# Side-chain requirements of a minibinder against a PadR family regulator

This site on a PadR family transcriptional regulator from Eubacteriales posed a problem of mixed chemistry. Tyrosine rings and small helical residues lay among charged side chains, so a binder had to cover nonpolar surface while accommodating groups that prefer water. All structures and changes in binding described here came from computation, not measurement.

Target sequence: MKYGGEPVLGSDVMRGYNDMLILCLLCEDDSYGYAISREIERRSGGRYPIKETTLYAAFGRLEKQGYIAPYQGSETQGRPRTYYTITDDGRKAYAAKCAEWRILKTVVDCFAKEDMKDGSNS

Starting 68-residue minibinder: NPPSPEEIEEEKEWYERAMPAVGAYLEKYIREYEADPGGEDAEAIKEEIEYLAKQIAEMRIEYEALSQ

Computed backbone of the complex, before any changes:
Amino acid sequence: MKYGGEPVLGSDVMRGYNDMLILCLLCEDDSYGYAISREIERRSGGRYPIKETTLYAAFGRLEKQGYIAPYQGSETQGRPRTYYTITDDGRKAYAAKCAEWRILKTVVDCFAKEDMKDGSNS
Amino acid sequence: NPPSPEEIEEEKEWYERAMPAVGAYLEKYIREYEADPGGEDAEAIKEEIEYLAKQIAEMRIEYEALSQ
Repeated sequence: MKYGGEPVLGSDVMRGYNDMLILCLLCEDDSYGYAISREIERRSGGRYPIKETTLYAAFGRLEKQGYIAPYQGSETQGRPRTYYTITDDGRKAYAAKCAEWRILKTVVDCFAKEDMKDGSNS
Repeated sequence: NPPSPEEIEEEKEWYERAMPAVGAYLEKYIREYEADPGGEDAEAIKEEIEYLAKQIAEMRIEYEALSQ
């Protein structure tokens, strides 16, 4: 479902960042697949509706790396849910990726100068 | 707060997209395993098949709980 024609980011552009987005949310609170998917889309202003296959592949990768752990919980009214909690290693991985992003942003900004040319828009 | 009927419907629709999407991915890995069950990657592919099958089963249980 799209938002009134706003541009969306594809999975190819977001490659390499999905794990960080998930770890960010799990640093804030334990969560589950649908809730994580909804929050990524909401927090990105609709610009990144992460695909379900991408999400579950990331859960598997993060679990195998020891960055998150699943557990069986229930939401309100006892509904069964697989929840994820972030581990200490996962918190360190998130912090490391944030530091890497700050460097990456600095490098990319040296070359992403389209709006510096004259500041005008057509 | 309990979810609104609209929020419940949105979650049900998400599972209705997620289960077949992950299912198609599972089928892809099953075909890869069957094409070369003695291959170098067969053990890793088998582990992925088991993981995805488990995720689909868990999603179905969660979805059915919402549909009641």

The binder's first helix set Trp14 against target Gly33, Tyr34, Ser37, Glu52, Leu55 and Tyr56. Its second helix ran from target Gly60 to the loop bearing Arg79 and Pro80.

## 1. Leu66 to Glu

With Leu66 mutated to Glu, the binder was predicted to bind about as strongly as before. This second-helix position exchanged packing against target Arg79 for a salt bridge to Arg81, apparently an even trade. The starting design was retained.

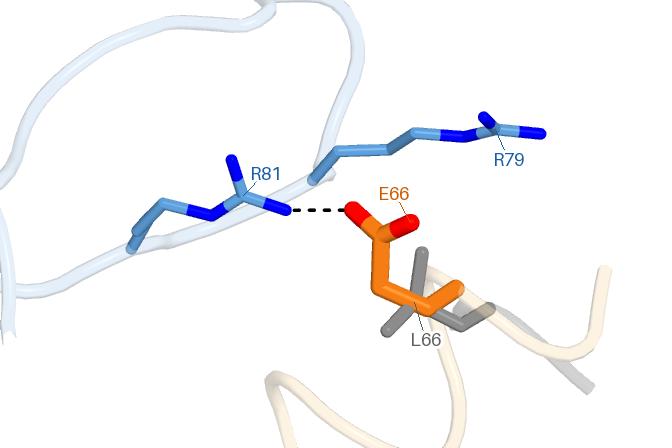
Binder Leu66 (gray) to Glu (orange), with target Arg79 and Arg81 in blue. Dashes in these pictures mark polar contacts in a single prediction; only those that persist from model to model count as bonds in the text.

## 2. Ala65 to Leu

Mutating Ala65 to Leu seemed to leave predicted affinity where it was. The larger side chain lay against target Arg79 instead of Pro80, while binder Glu62 traded a hydrogen bond to the target Thr82 backbone for a salt bridge to Arg81. The mutation was not kept.

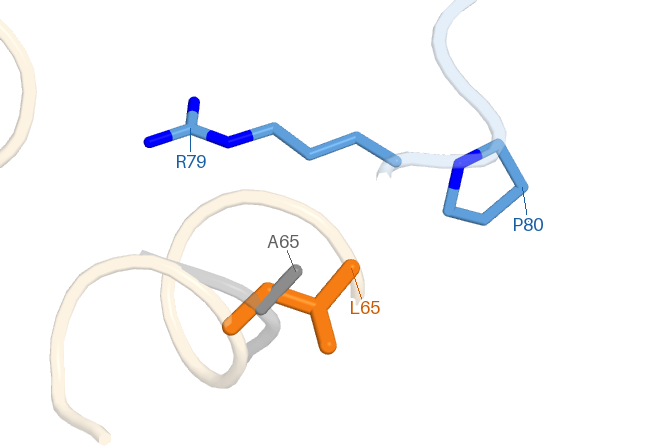
Binder Ala65 to Leu, with target Arg79 and Pro80.

## 3. Glu48 to Tyr

With Glu48 changed to Tyr, the modelled association improved, giving the best design so far. The glutamate, in the second helix, had no stable target contact, and the tyrosine only grazed target Ala57. A ring may suit that nonpolar spot better than a charge, although so light a contact explained little.

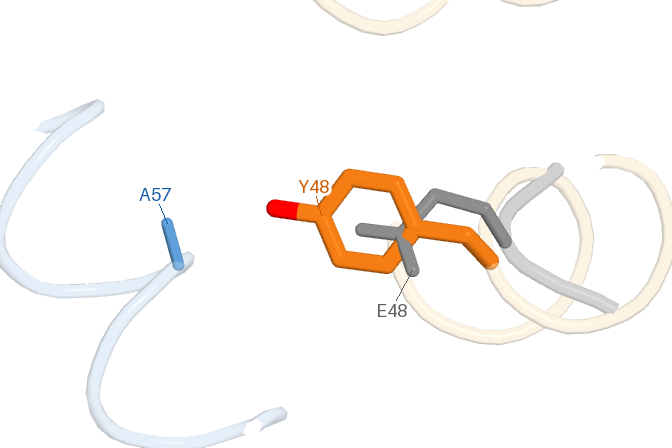
Binder Glu48 to Tyr, with target Ala57.

## 4. Trp14 to Tyr

The predicted effect of Trp14 to Tyr was a large reduction in target engagement. Tyrosine hydrogen-bonded to target Tyr56 but lost the hydrogen bond to Ser37 and the packing against Gly33, Leu55 and Tyr56. The smaller ring probably could not replace the broad indole, which was retained.

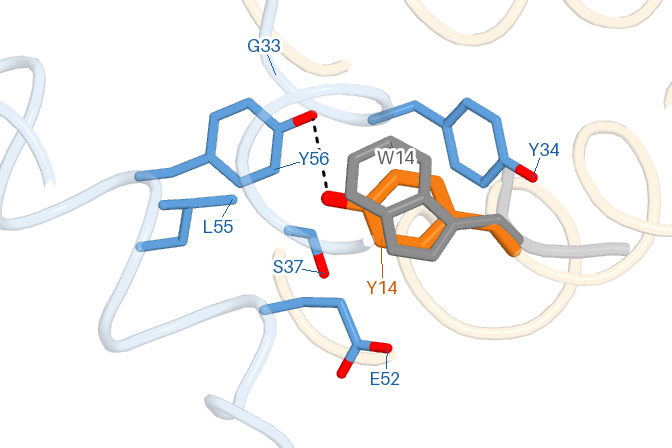
Binder Trp14 to Tyr, with target Gly33, Tyr34, Ser37, Glu52, Leu55 and Tyr56.

## 5. Tyr48 to Ala

The computed grip of the Tyr48 to Ala variant loosened. The light contact with target Ala57 vanished, and binder Tyr51 lost its hydrogen bond to the target Tyr56 backbone, although binder Gln55 gained one to target Tyr84. Tyr48, which may have helped seat this helix, stayed.

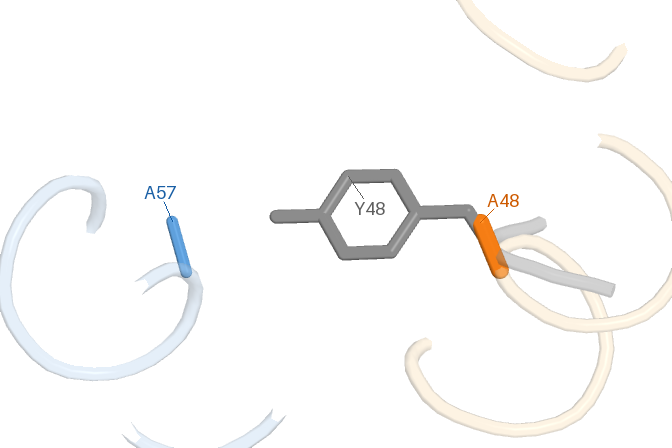
Binder Tyr48 to Ala, with target Ala57.

## 6. Ala21 to Gln and Ala65 to Asp

Modelling indicated that Ala21 to Gln with Ala65 to Asp greatly weakened the interface. Position 21 still brushed target Glu52 and Thr53, and position 65 met Arg79, as in the best design so far. Binder Val22 lost its packing against target Tyr56, but the contacts did not reveal which mutation was responsible. Both were dropped.

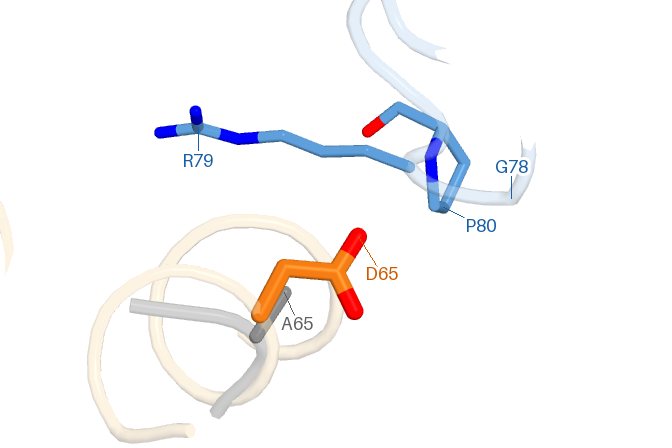
Binder Ala65 to Asp, with target Gly78, Arg79 and Pro80.

## 7. Val22 to Gln and Ile61 to Tyr

A binder carrying Val22 to Gln and Ile61 to Tyr was predicted to bind far less strongly, and was set aside. In the first helix, Gln22 reached target Thr53 as well as Tyr56, while Tyr61 kept the isoleucine's contact with target Pro80. Burying a polar amide may have been costly, but neither mutation was tested alone.

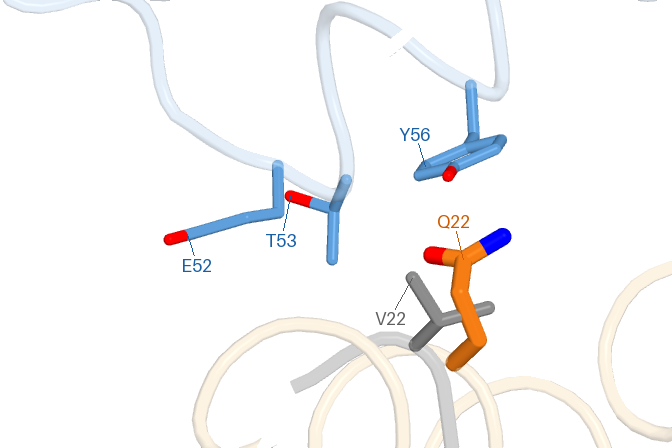
Binder Val22 to Gln, with target Glu52, Thr53 and Tyr56.

## 8. Glu11 to Tyr and Glu58 to Leu

Together, Glu11 to Tyr and Glu58 to Leu left predicted affinity much lower. Tyr11 lay against target Tyr32, Tyr34 and Arg81, but replaced a salt bridge to Arg81 with a hydrogen bond. Leu58 gave up a hydrogen bond to target Thr82. Either loss could have mattered, and the pair was not adopted.

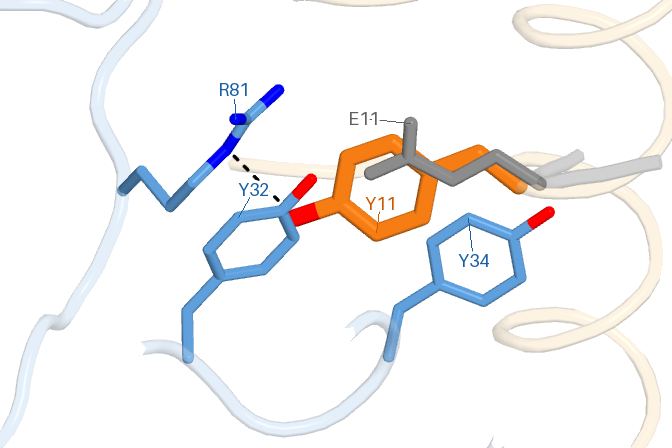
Binder Glu11 to Tyr, with target Tyr32, Tyr34 and Arg81.

## 9. Trp14 to His

With Trp14 changed to His, the modelled association deteriorated sharply, and the binder could not be placed reliably. The smaller, more polar imidazole presumably could not span the surface between target Tyr34 and Tyr56. Tryptophan remained.

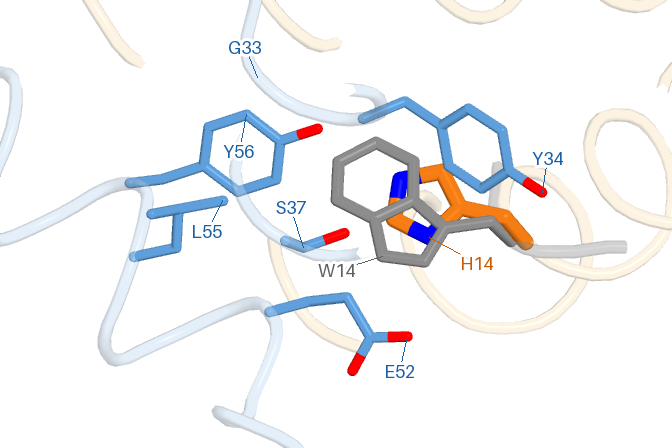
Binder Trp14 to His, with target residues including Tyr34, Ser37 and Tyr56.

## 10. Glu58 to Leu

Glu58 to Leu alone improved predicted target engagement and was carried forward. In place of the hydrogen bond to target Thr82, leucine made glancing contact with Gln72 and Thr82, and binder Glu62 gained a hydrogen bond to that threonine. Removing a partly buried charge may have helped. The result implicated Glu11 to Tyr in the decline of variant 8.

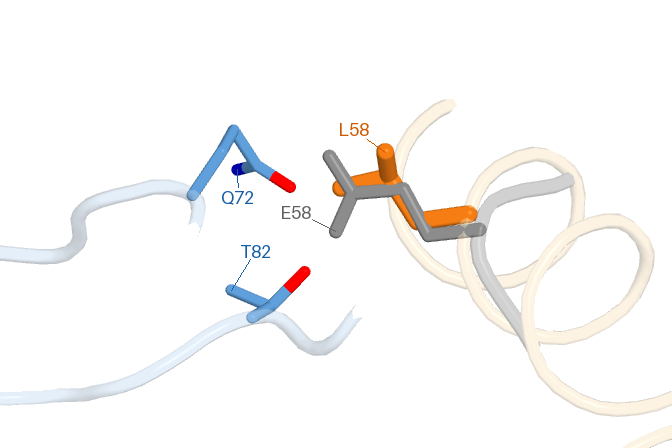
Binder Glu58 to Leu, with target Gln72 and Thr82.

## 11. Trp14 to Ser

The computed grip of the Trp14 to Ser variant loosened greatly, and it was discarded. Of the tryptophan's target partners, serine reached only Tyr34, probably leaving much of the patch uncovered.

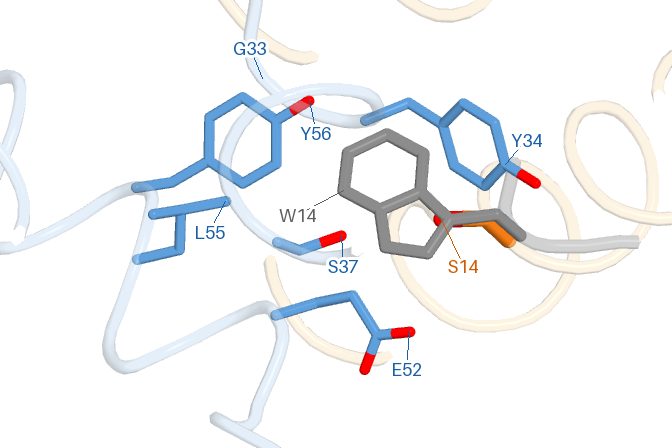
Binder Trp14 to Ser, with target residues including Tyr34, Ser37 and Glu52.

## 12. Tyr15 to Val and Val22 to Thr

In the model, Tyr15 to Val with Val22 to Thr severely weakened the interface, and neither was kept. Tyr15 had lightly touched target Tyr32 and Arg81, and Val22 had rested on target Tyr56. No dependable bound arrangement emerged, so the structural cause was unclear.

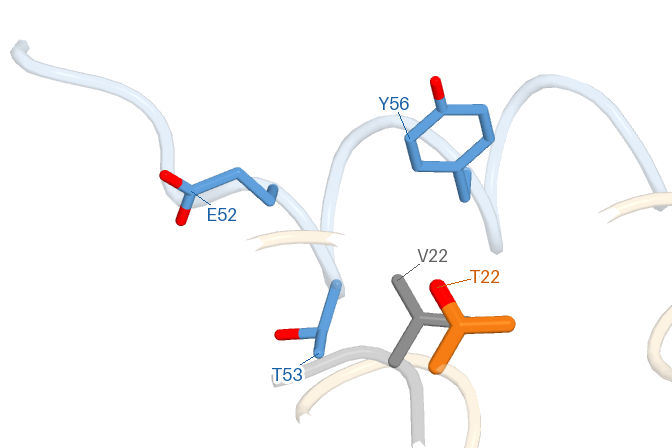
Binder Val22 to Thr, one of the paired mutations, with target Glu52, Thr53 and Tyr56.

## 13. Val22 to Thr

With only Val22 mutated to Thr, the binder was expected to bind less strongly, so valine stayed. Threonine merely skimmed target Thr53 and Tyr56, suggesting that a hydroxyl was a poor substitute for a methyl against the tyrosine ring. The decline was smaller than in variant 12, implying that Tyr15 to Val had added to that loss.

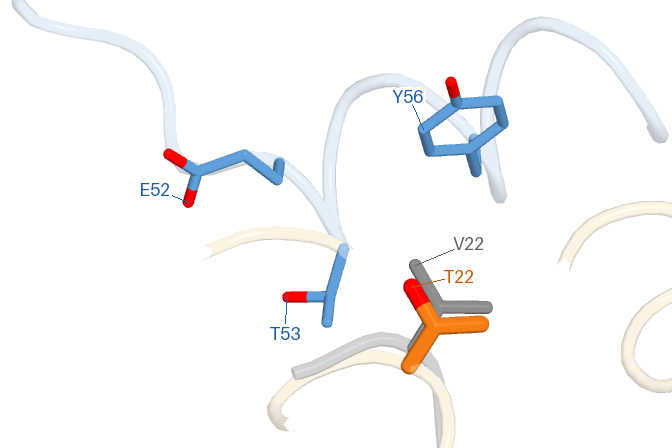
Binder Val22 to Thr, with target Glu52, Thr53 and Tyr56.

## 14. Val22 to Leu and Tyr25 to Glu

Val22 to Leu with Tyr25 to Glu raised predicted affinity, and both entered the best design so far. Leucine kept the contact with target Tyr56 and extended to Glu52 and Thr53, while Glu25 remained against target Thr53. Binder Tyr48 also settled onto target Ala57. Fuller nonpolar packing was a plausible cause, but the two contributions were not separated.

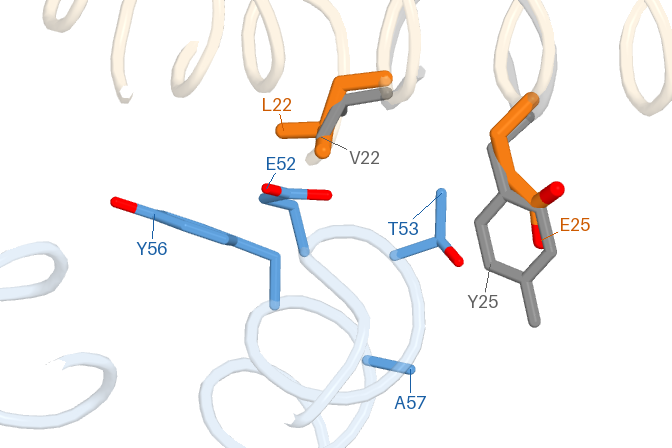
Binder Val22 to Leu and Tyr25 to Glu, with target Glu52, Thr53, Tyr56 and Ala57.

## 15. Tyr51 to Met

With Tyr51 changed to Met, the modelled association deteriorated. Methionine still covered target Gly60 but, lacking a hydroxyl, lost the hydrogen bonds to the backbone of Tyr56 and Gly60. A new one from binder Gln55 to target Tyr84 apparently did not compensate, and tyrosine was retained.

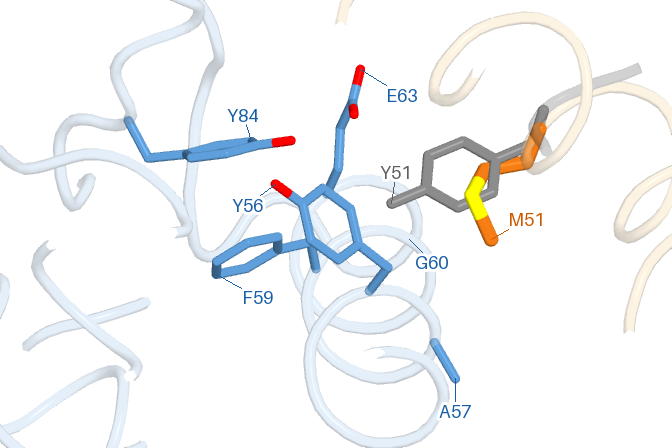
Binder Tyr51 to Met, with target residues including Tyr56, Gly60 and Tyr84.

## 16. Leu22 to Lys

Predicted target engagement fell steeply with Leu22 to Lys, and the variant had no reliable placement. Leucine had nestled against target Glu52, Thr53 and Tyr56, where burying a charge probably cost more than pairing with Glu52 could repay. Leucine stayed.

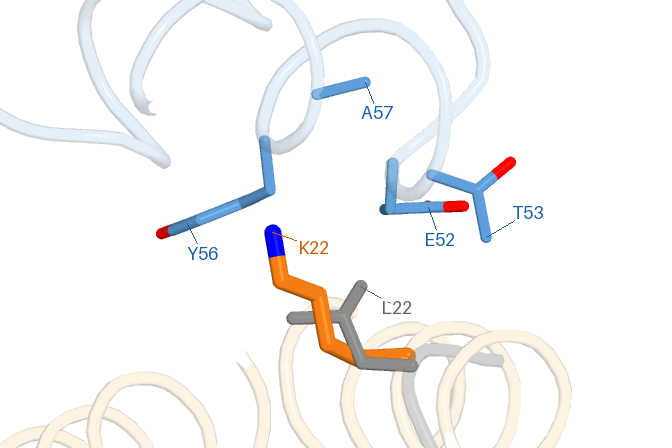
Binder Leu22 to Lys, overlaid on the earlier design's pose, with target Glu52, Thr53, Tyr56 and Ala57.

## 17. Glu47 to Asp

The computed grip of the Glu47 to Asp variant neither tightened nor loosened appreciably. The shorter acid lost the salt bridge from the second helix to target Lys64, suggesting that this pairing contributed little. The mutation was not adopted.

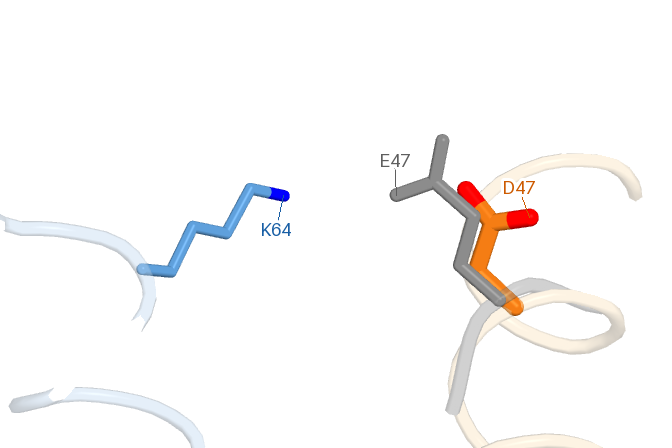
Binder Glu47 to Asp, with target Lys64.

## 18. Pro20 to Ala and Glu62 to Phe

Modelling indicated that Pro20 to Ala with Glu62 to Phe weakened the interface, and both were dropped. Neither residue at position 20 made lasting target contact. Phe62 spread over target Arg79, Pro80 and Arg81 but forfeited the glutamate's hydrogen bonds to Thr82. That loss was a possible cause, though an indirect effect of Ala20 was not excluded.

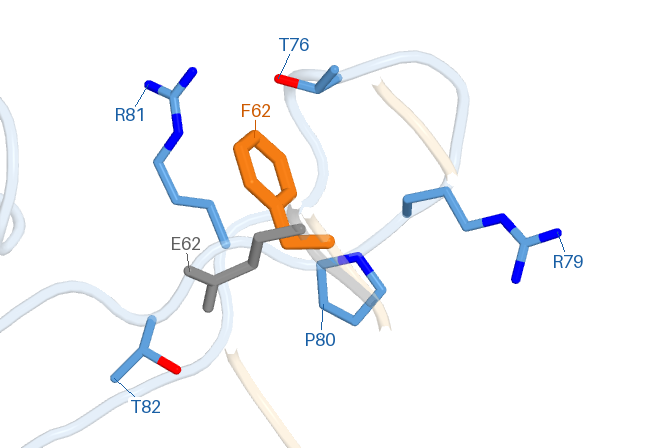
Binder Glu62 to Phe, with target Thr76, Arg79, Pro80, Arg81 and Thr82.

## The final design and the target's preferences

The best design overall was variant 14, which carried Val22 to Leu, Tyr25 to Glu, Glu48 to Tyr and Glu58 to Leu. It was predicted to bind far better than the start, with a confidently modelled interface.

Final sequence: NPPSPEEIEEEKEWYERAMPALGAELEKYIREYEADPGGEDAEAIKEYIEYLAKQIALMRIEYEALSQ

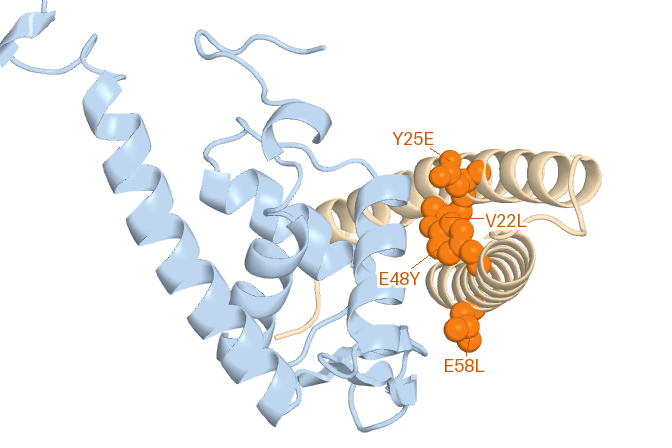
The final complex, with the target pale blue, the binder pale orange and side chains differing from the start as orange spheres.

On the binder's first helix, the predictions favored tryptophan at position 14, covering the target surface from Tyr34 to Tyr56 and hydrogen-bonding to Ser37. They also favored an aliphatic residue at 22, best as leucine accompanied by Glu25. Less direct evidence supported keeping Tyr15, and Glu11 opposite target Arg81.

On the second helix, they favored tyrosine at 48 beside target Ala57, tyrosine at 51 to bond with the target backbone, leucine at 58 beside target Thr82 and, tentatively, glutamate at 62. The single mutations at 47, 65 and 66 made little difference. The predictions argued against shrinking Trp14, placing polar or charged groups at 22, and giving up the hydrogen bonds of Tyr51.